Designing a minibinder against Nodulation protein N

The target is Nodulation protein N from Rhizobium leguminosarum bv. viciae.

Target sequence: MHELSLADVPSRIGQELGKSEWITVDQTTIDLFADATHDHQFIHVHPERAAVESPFGGTIAHGFLTLSLLSAMNFSGMPKIREQTMGLNYGLDRVRFMSPVKTGSRVRGRFVLSECQFRGASMLVTTYEVTVEIENENRPALTANWITIIQFDPNDRPKGI

Starting binder: DEPLTPEERKETYALVKKFRKKMAKDNSEEAAKAIEAVYHAMQKYKGEKLLRVLLKILRKILN

Predicted structure:
């Protein structure tokens, strides 16, 4: 079940709220990201050169590509908030890029609710401690604190919070 | 800034292969730090500068 009431969100602080589906990061995706972001370093987009010159034996995803997948990971892994009318990607803190994502690897996100605070009549500001895992590896690709805003109808604001 | 000499380039490629081998099944904290350091260098430097930096880092890690 993948639905949570707005009133119950504060009770989940300290808990993992979700774990995404696995996402494969293939060379086609990396090449598209390289084109979009103008970063064509050989470690990302030249498989034959990377096989010889990269300590990781092949191409790897851009760190920012892996970070950008948080949105998709949220959609596949997080409960829906019953009263939510909109969600906003508000910010990131303490992003640490820790391990390379080799082309062909699968990654997934794990989301621990670390903080939430109601703001005004219609917003809940949430902070998630996010770990992006790499299949069959002990170290994450990255960790971050992801700050989102959940908007809701003022009439749905929980009383006494 | 200078291109690697032929000898330096040969050594760098050898160290790259050695690094892959040593790190393939090593789950230690030391291996994790080495992987992270190499990964950050690869994102920061490009071209011949990257190869020179890899030579320096891998000499330190593997020797």
């Amino acid at each position: 079940m993948h639905e949570l009431s707005l009133a119950d969100v504060p009770s989940r602080i300290g808990q993992e709220l979700g774990k995404s589906e696995w996402i494969t990061v293939d060379q086609t995706t990396i090449d598209l990201f390289a084109d979009a972001t103008h970063d064509h370093q050989f470690i990302h987009v030249h498989p034959e050169r990377a096989a010889v010159e990269s300590p990781f034996g092949g191409t790897i995803a851009h760190g920012f590509l892996t970070l950008s997948l948080l949105s998709a990971m949220n959609f596949s892994g997080m409960p829906k908030i019953r009263e939510q009318t909109m969600g906003l990607n508000y910010g990131l803190d303490r992003v640490r890029f820790m391990s390379p994502v080799k082309t062909g690897s699968r990654v997934r996100g794990r989301f621990v609710l670390s903080e939430c605070q109601f703001r005004g009549a219609s917003m809940l500001v949430t902070t998630y401690e996010v770990t992006v895992e790499i299949e069959n590896e002990n170290r994450p690709a990255l960790t971050a604190n992801w700050i989102t805003i959940i908007q809701f109808d003022p009439n749905d604001r929980p009383k006494g919070i | 800034d200078e291109p690697l000499t032929p000898e330096e380039r040969k050594e760098t490629y050898a160290l790259v292969k050695k690094f892959r081998k040593k790190m393939a099944k090593d789950n230690s904290e030391e291996a994790a730090k080495a992987i992270e350091a190499v990964y950050h260098a690869m994102q920061k430097y490009k071209g011949e500068k990257l190869l020179r930096v890899l030579l320096k880092i891998l000499r330190k890690i593997l020797n």

All structures and binding outcomes here are computer predictions, not laboratory measurements.

1. Problem: The starting binder is the first parent, the design to beat. Its Tyr13 lies against target Val52 and hydrogen-bonds to target Glu53, His40 bonds to the backbone of target Phe97, and Lys46 rests on target Gln41. What do Y13R, H40N and K46E do? Solution: The mutant comes out about level in the prediction, so the parent stays. Arg13 forms a salt bridge with target Glu53, Glu46 still meets target Gln41, and Asn40 only grazes target Phe97. A gain and a loss may cancel.

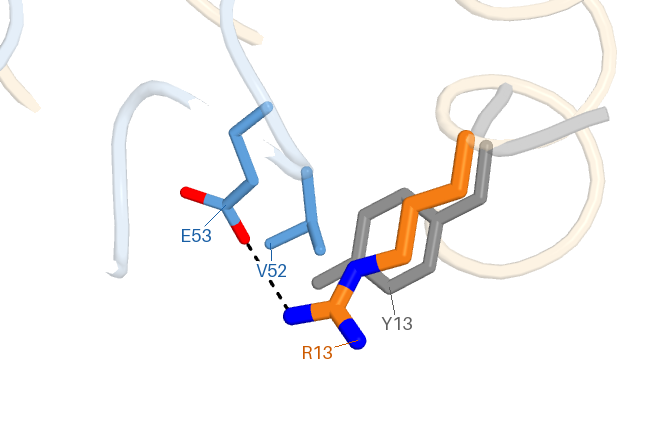
Y13R is shown with the old side chain gray, the new one orange, and target Val52 and Glu53 blue. The close-ups each come from a single predicted structure, whose polar contacts are dashed; the text follows the consensus of the predictions, so the two can differ.

2. Problem: Binder Val16 touches target Pro55, while Tyr39 nestles among target Phe56, Ile60 and Phe97 through Pro100. Binder Met42 contacts target Gln41, Ile43, Pro55 and Phe56. How do V16E, Y39Q and M42W fare? Solution: They come out far behind in the prediction and are dropped. The binder cannot be placed reliably. Adding charge, removing a ring and adding bulk could each spoil this largely nonpolar fit.

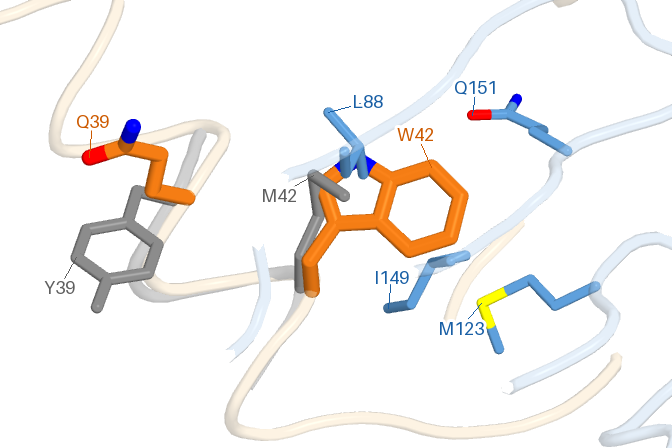
M42W and Y39Q appear with target Leu88, Met123, Ile149 and Gln151, with the old binder superimposed on the new pose.

3. Problem: Binder Glu29 pairs with target Arg139, His40 bonds to target Phe97, and binder Gly47 has no steady partner. What follows from E29S, H40L and G47K? Solution: The prediction puts this mutant behind the parent, and its placement is uncertain. Serine lacks the charge for a salt bridge and leucine's side chain cannot hydrogen-bond, so lost polar contacts may be responsible.

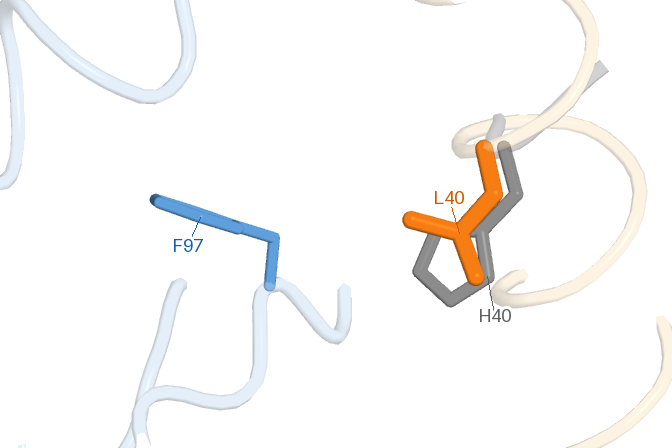
H40L is shown beside target Phe97.

4. Problem: Binder Val16 sits on target Pro55, while Glu29 and Ala32 both meet target Arg139. Where do V16T, E29W and A32D leave the design? Solution: It comes out behind in the prediction. Thr16 bonds to the backbone of target Val52, and Asp32 takes over the salt bridge to target Arg139, but Trp29 finds no lasting partner. Binder Arg20 and Glu36 lose contacts with target Ala51 and Met98, respectively. The losses may outweigh the gains.

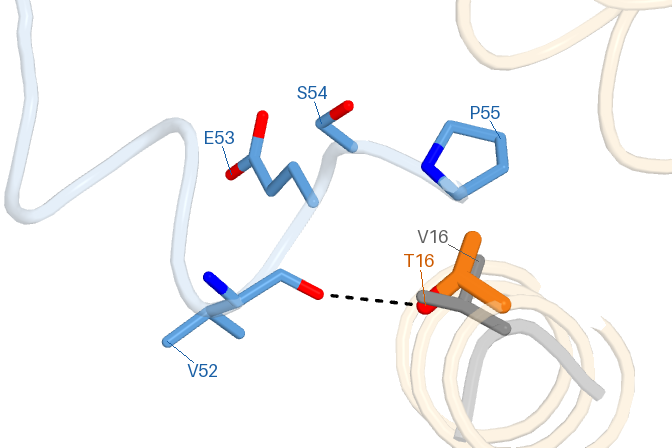
V16T is shown with target Val52, Glu53, Ser54 and Pro55.

5. Problem: Binder Arg20 hydrogen-bonds to the target backbone at Ala51, Val52 and Ser54. Binder Gln43 brushes target Gly63, and Leu50 leans on target Phe42. What happens with R20V, Q43N and L50W? Solution: In the prediction the mutant falls far behind, with no dependable docking position. Valine cannot make arginine's side-chain bonds, and tryptophan may be too bulky, but their effects cannot be separated here.

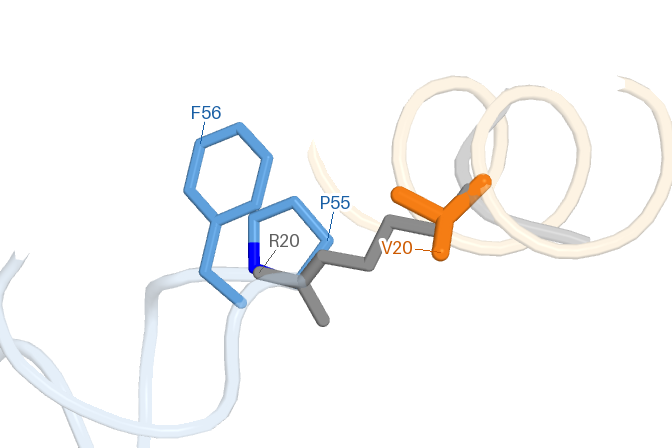
R20V appears with target Pro55 and Phe56, with the old binder overlaid on the new pose.

6. Problem: Binder Asn27 skims target Asn138, Ala32 touches target Arg139, and Met42 fits against target Ile43, Pro55 and Phe56. How does a mutant with N27L, A32Y and M42W compare? Solution: It comes out far behind in the prediction, and its contacts are too uncertain to read. Both mutants carrying M42W fare badly, suggesting that a large rigid ring cannot replace flexible methionine, though neither isolates that change.

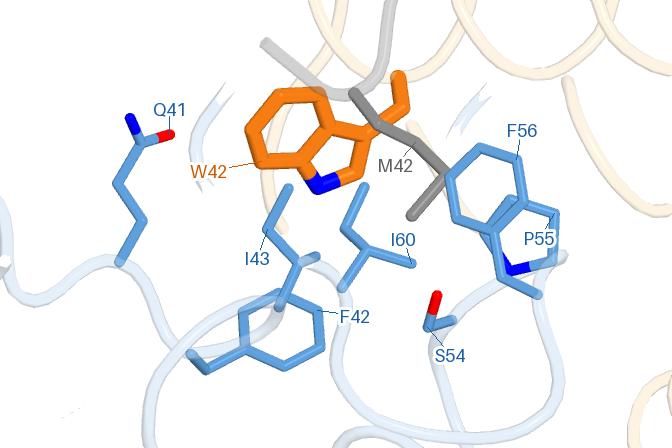
M42W is shown with target residues including Ile43, Pro55 and Phe56.

7. Problem: Binder Ile35 contacts target Phe56 and Pro100. Binder Ala37 has no steady contact, and Lys46 meets target Gln41. What is the effect of I35Q, A37I and K46P? Solution: This mutant edges slightly ahead in the prediction and becomes the parent. Gln35 keeps only target Phe56, Ile37 stays out of the interface, and Pro46 just grazes target Gln41. Binder Glu48 gains a salt bridge to target Arg49, perhaps because proline stiffens the neighbouring loop.

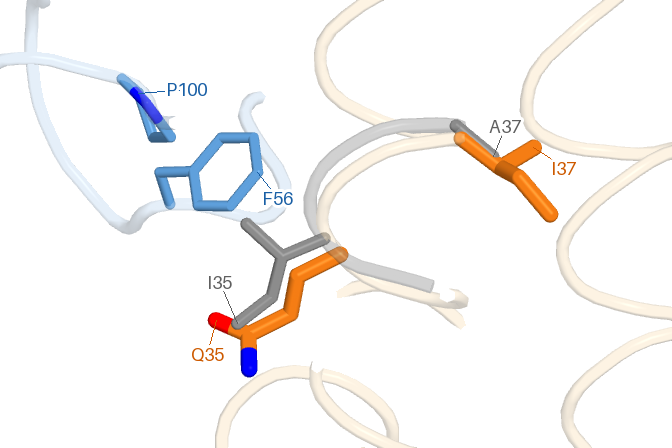
I35Q and A37I are shown with target Phe56 and Pro100.

8. Problem: Binder Tyr39 spans target Phe56, Ile60 and Phe97 through Pro100. Binder Gln43 lightly touches target Gly63 and Phe97, while binder Leu50 meets target Phe42. What do Y39L, Q43W and L50W bring? Solution: The mutant lands far behind in the prediction, without a reliable position on the target. Leucine probably cannot cover the surface that tyrosine does, and the tryptophans may crowd the interface.

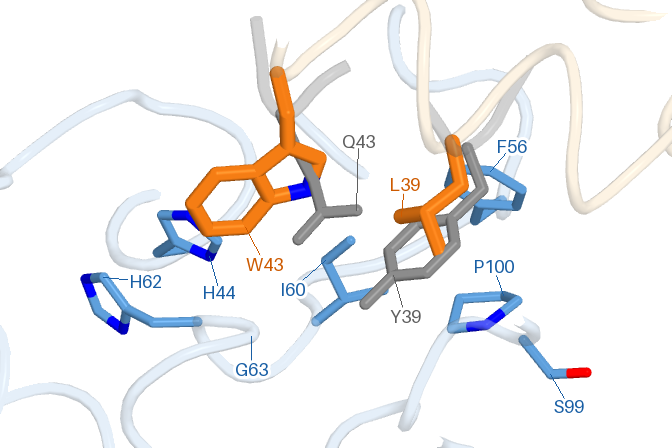
Y39L and Q43W are shown with target residues including Phe56, Ile60, Gly63 and Pro100.

9. Problem: Binder Val16 now touches target Glu53, Gln35 rests on target Phe56, and binder Ile37 has no steady partner. How do V16A, Q35I and I37E perform? Solution: The prediction is roughly a tie, and the parent stays. Ala16 meets target Pro55, Ile35 touches target Phe56 and Arg139, and binder Glu37 remains unengaged. These positions seem fairly tolerant.

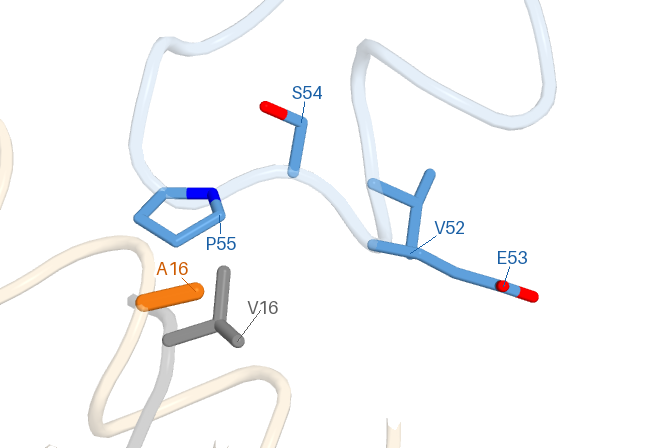
V16A is shown alongside target Val52 through Pro55.

10. Problem: Binder Tyr13 contacts target Val52 and Glu53, whereas binder Ala14 and Lys44 make no lasting contact. What comes of Y13R, A14E and K44Y? Solution: The mutant comes out behind in the prediction. Binder Arg13 and Arg9 both form salt bridges with target Glu53, while binder Glu14 and Tyr44 stay unengaged. Arg9 also approaches the like-charged target Arg49, which may cost something, but the contacts do not clearly explain the result.

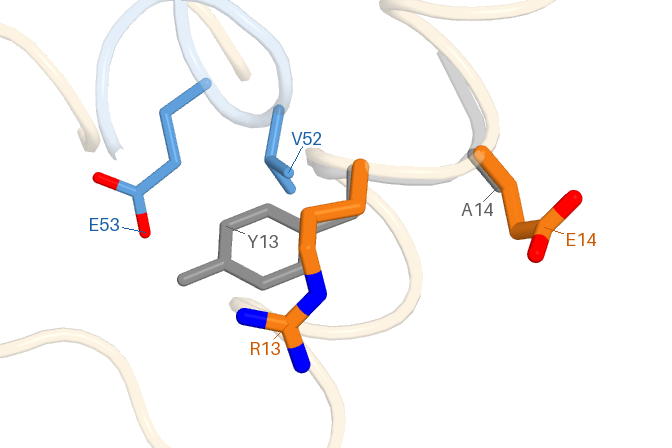
Y13R and A14E are shown with target Val52 and Glu53.

11. Problem: Binder Glu2 and Thr12 have no steady target contact, and Ala32 lies against target Arg139. How does the design respond to E2D, T12Y and A32D? Solution: It comes out ahead in the prediction, making this mutant the parent. Tyr12 lies against target Glu53 and bonds to its backbone, and binder Arg9 gains a salt bridge to the same residue. Asp32 touches target Arg139 without a salt bridge, and Asp2 stays free. Tyrosine's longer reach is a plausible cause, though it is not tested alone.

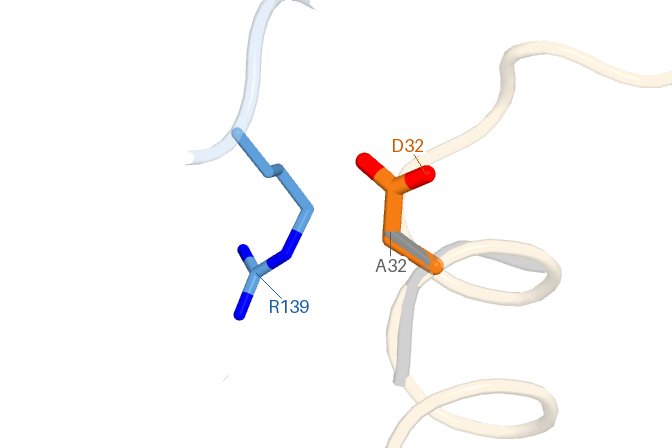
A32D is shown beside target Arg139.

12. Problem: Binder Val16 skims target Val52 through Pro55. Binder Met42 sits on target Ile43, Pro55 and Phe56, and binder Leu50 on target Phe42. Where do V16M, M42L and L50A place the mutant? Solution: It drops far behind in the prediction. Met16 lies along target Glu53 through Pro55, and binder Leu42 keeps methionine's partners, but Ala50 loses target Phe42. Binder Tyr12 and Gln35 also lose packing contacts. A shortened side chain at 50 or a branched one at 42 may loosen the fit.

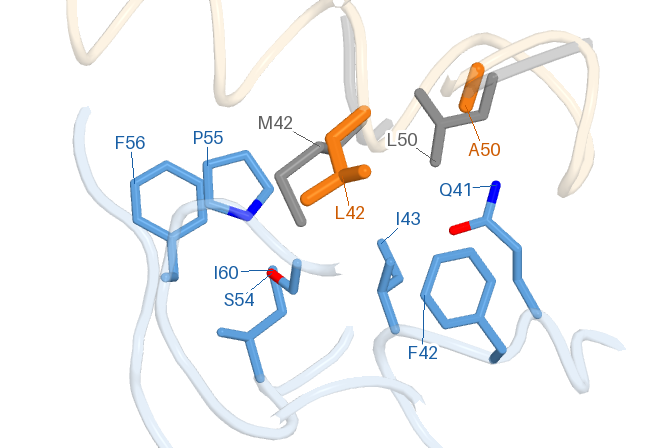
M42L and L50A are shown with target residues including Phe42, Ile43, Pro55 and Phe56.

13. Problem: Binder Arg20 bonds to the target backbone at Ala51, Val52 and Ser54. Binder Gln35 touches target Phe56, and Pro46 brushes target Gln41. What results from R20V, Q35I and P46Y? Solution: Mutant and parent come out about even in the prediction, so the parent is kept. Binder Val20, Ile35 and Tyr46 rest on target Pro55, Phe56 and Gln41, respectively, and binder Asp32 gains a salt bridge to target Arg139. Arginine's bonds appear replaceable here, which casts suspicion on the other changes in mutant 5.

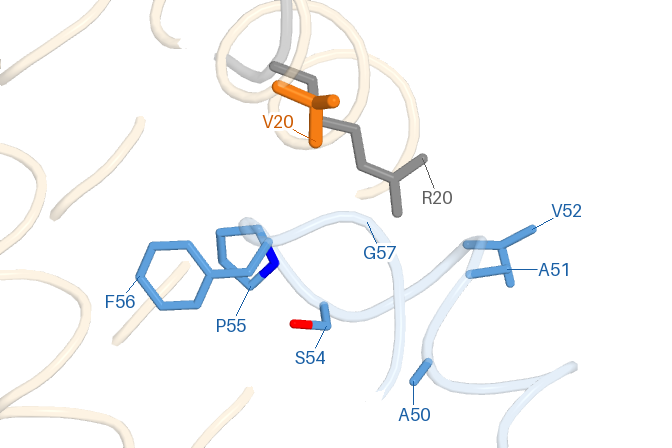
R20V is shown with target residues including Ala51, Val52, Ser54 and Pro55.

14. Problem: Binder Tyr13 lies against target Val52 and Glu53, hydrogen-bonding to the latter. What does Y13R do alone? Solution: The mutant comes out ahead in the prediction and becomes the parent. Arg13 keeps both partners and forms a salt bridge with target Glu53, although binder Leu50 loses its packing against target Phe42. Arginine probably helps by adding a complementary charge while its long stem preserves packing. In mutants 1 and 10, the accompanying changes or the different parents may have masked that benefit.

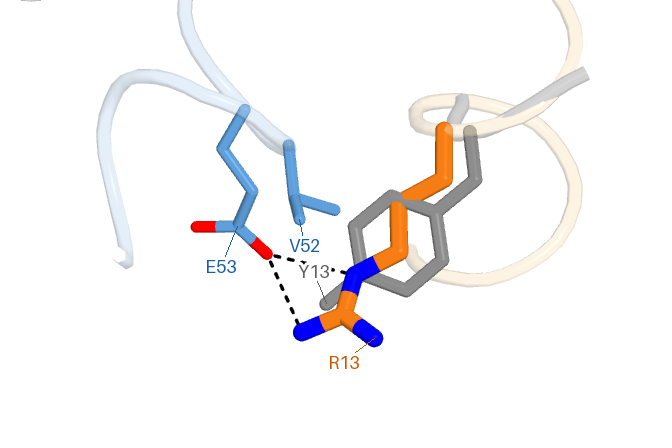
Y13R is shown next to target Val52 and Glu53.

Mutant 14 is the best design, carrying E2D, T12Y, Y13R, A32D, I35Q, A37I and K46P. It comes out far ahead of the start in the prediction, and its interface is modelled with moderate confidence.

Final binder: DDPLTPEERKEYRALVKKFRKKMAKDNSEEADKAQEIVYHAMQKYPGEKLLRVLLKILRKILN

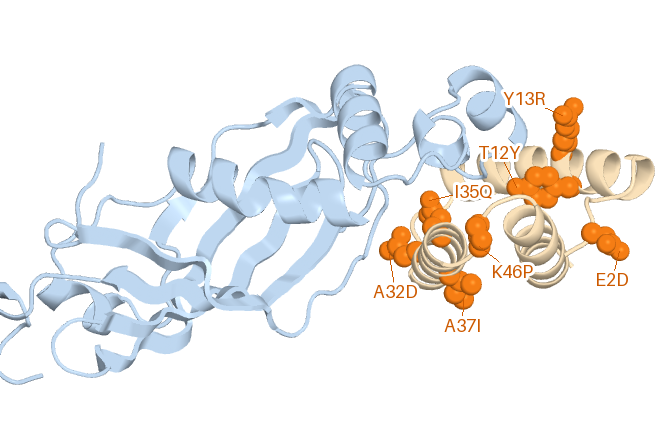
The final complex is shown with the target pale blue, the binder pale orange, and side chains that differ from the start as orange spheres.

The predictions favor a nonpolar centre over target Pro55 and Phe56, built from binder Phe19, Val38, Leu54, a flexible Met42 and an aromatic Tyr39 that also reaches target Phe97 through Pro100. Around target Glu53 they favor binder Arg13, the only change tested alone, together with Tyr12 and Arg9. At the edges, the best design has acidic Glu36 and Glu48 facing target Arg139 and Arg49, and binder His40 bonding to the target backbone.

Binder positions 35, 37 and 46 appear more forgiving. The predictions disfavor mutants that replace binder Tyr39 with a smaller side chain, Met42 with tryptophan or leucine, or Leu50 with tryptophan or alanine, although each warning rests on changes made in combination.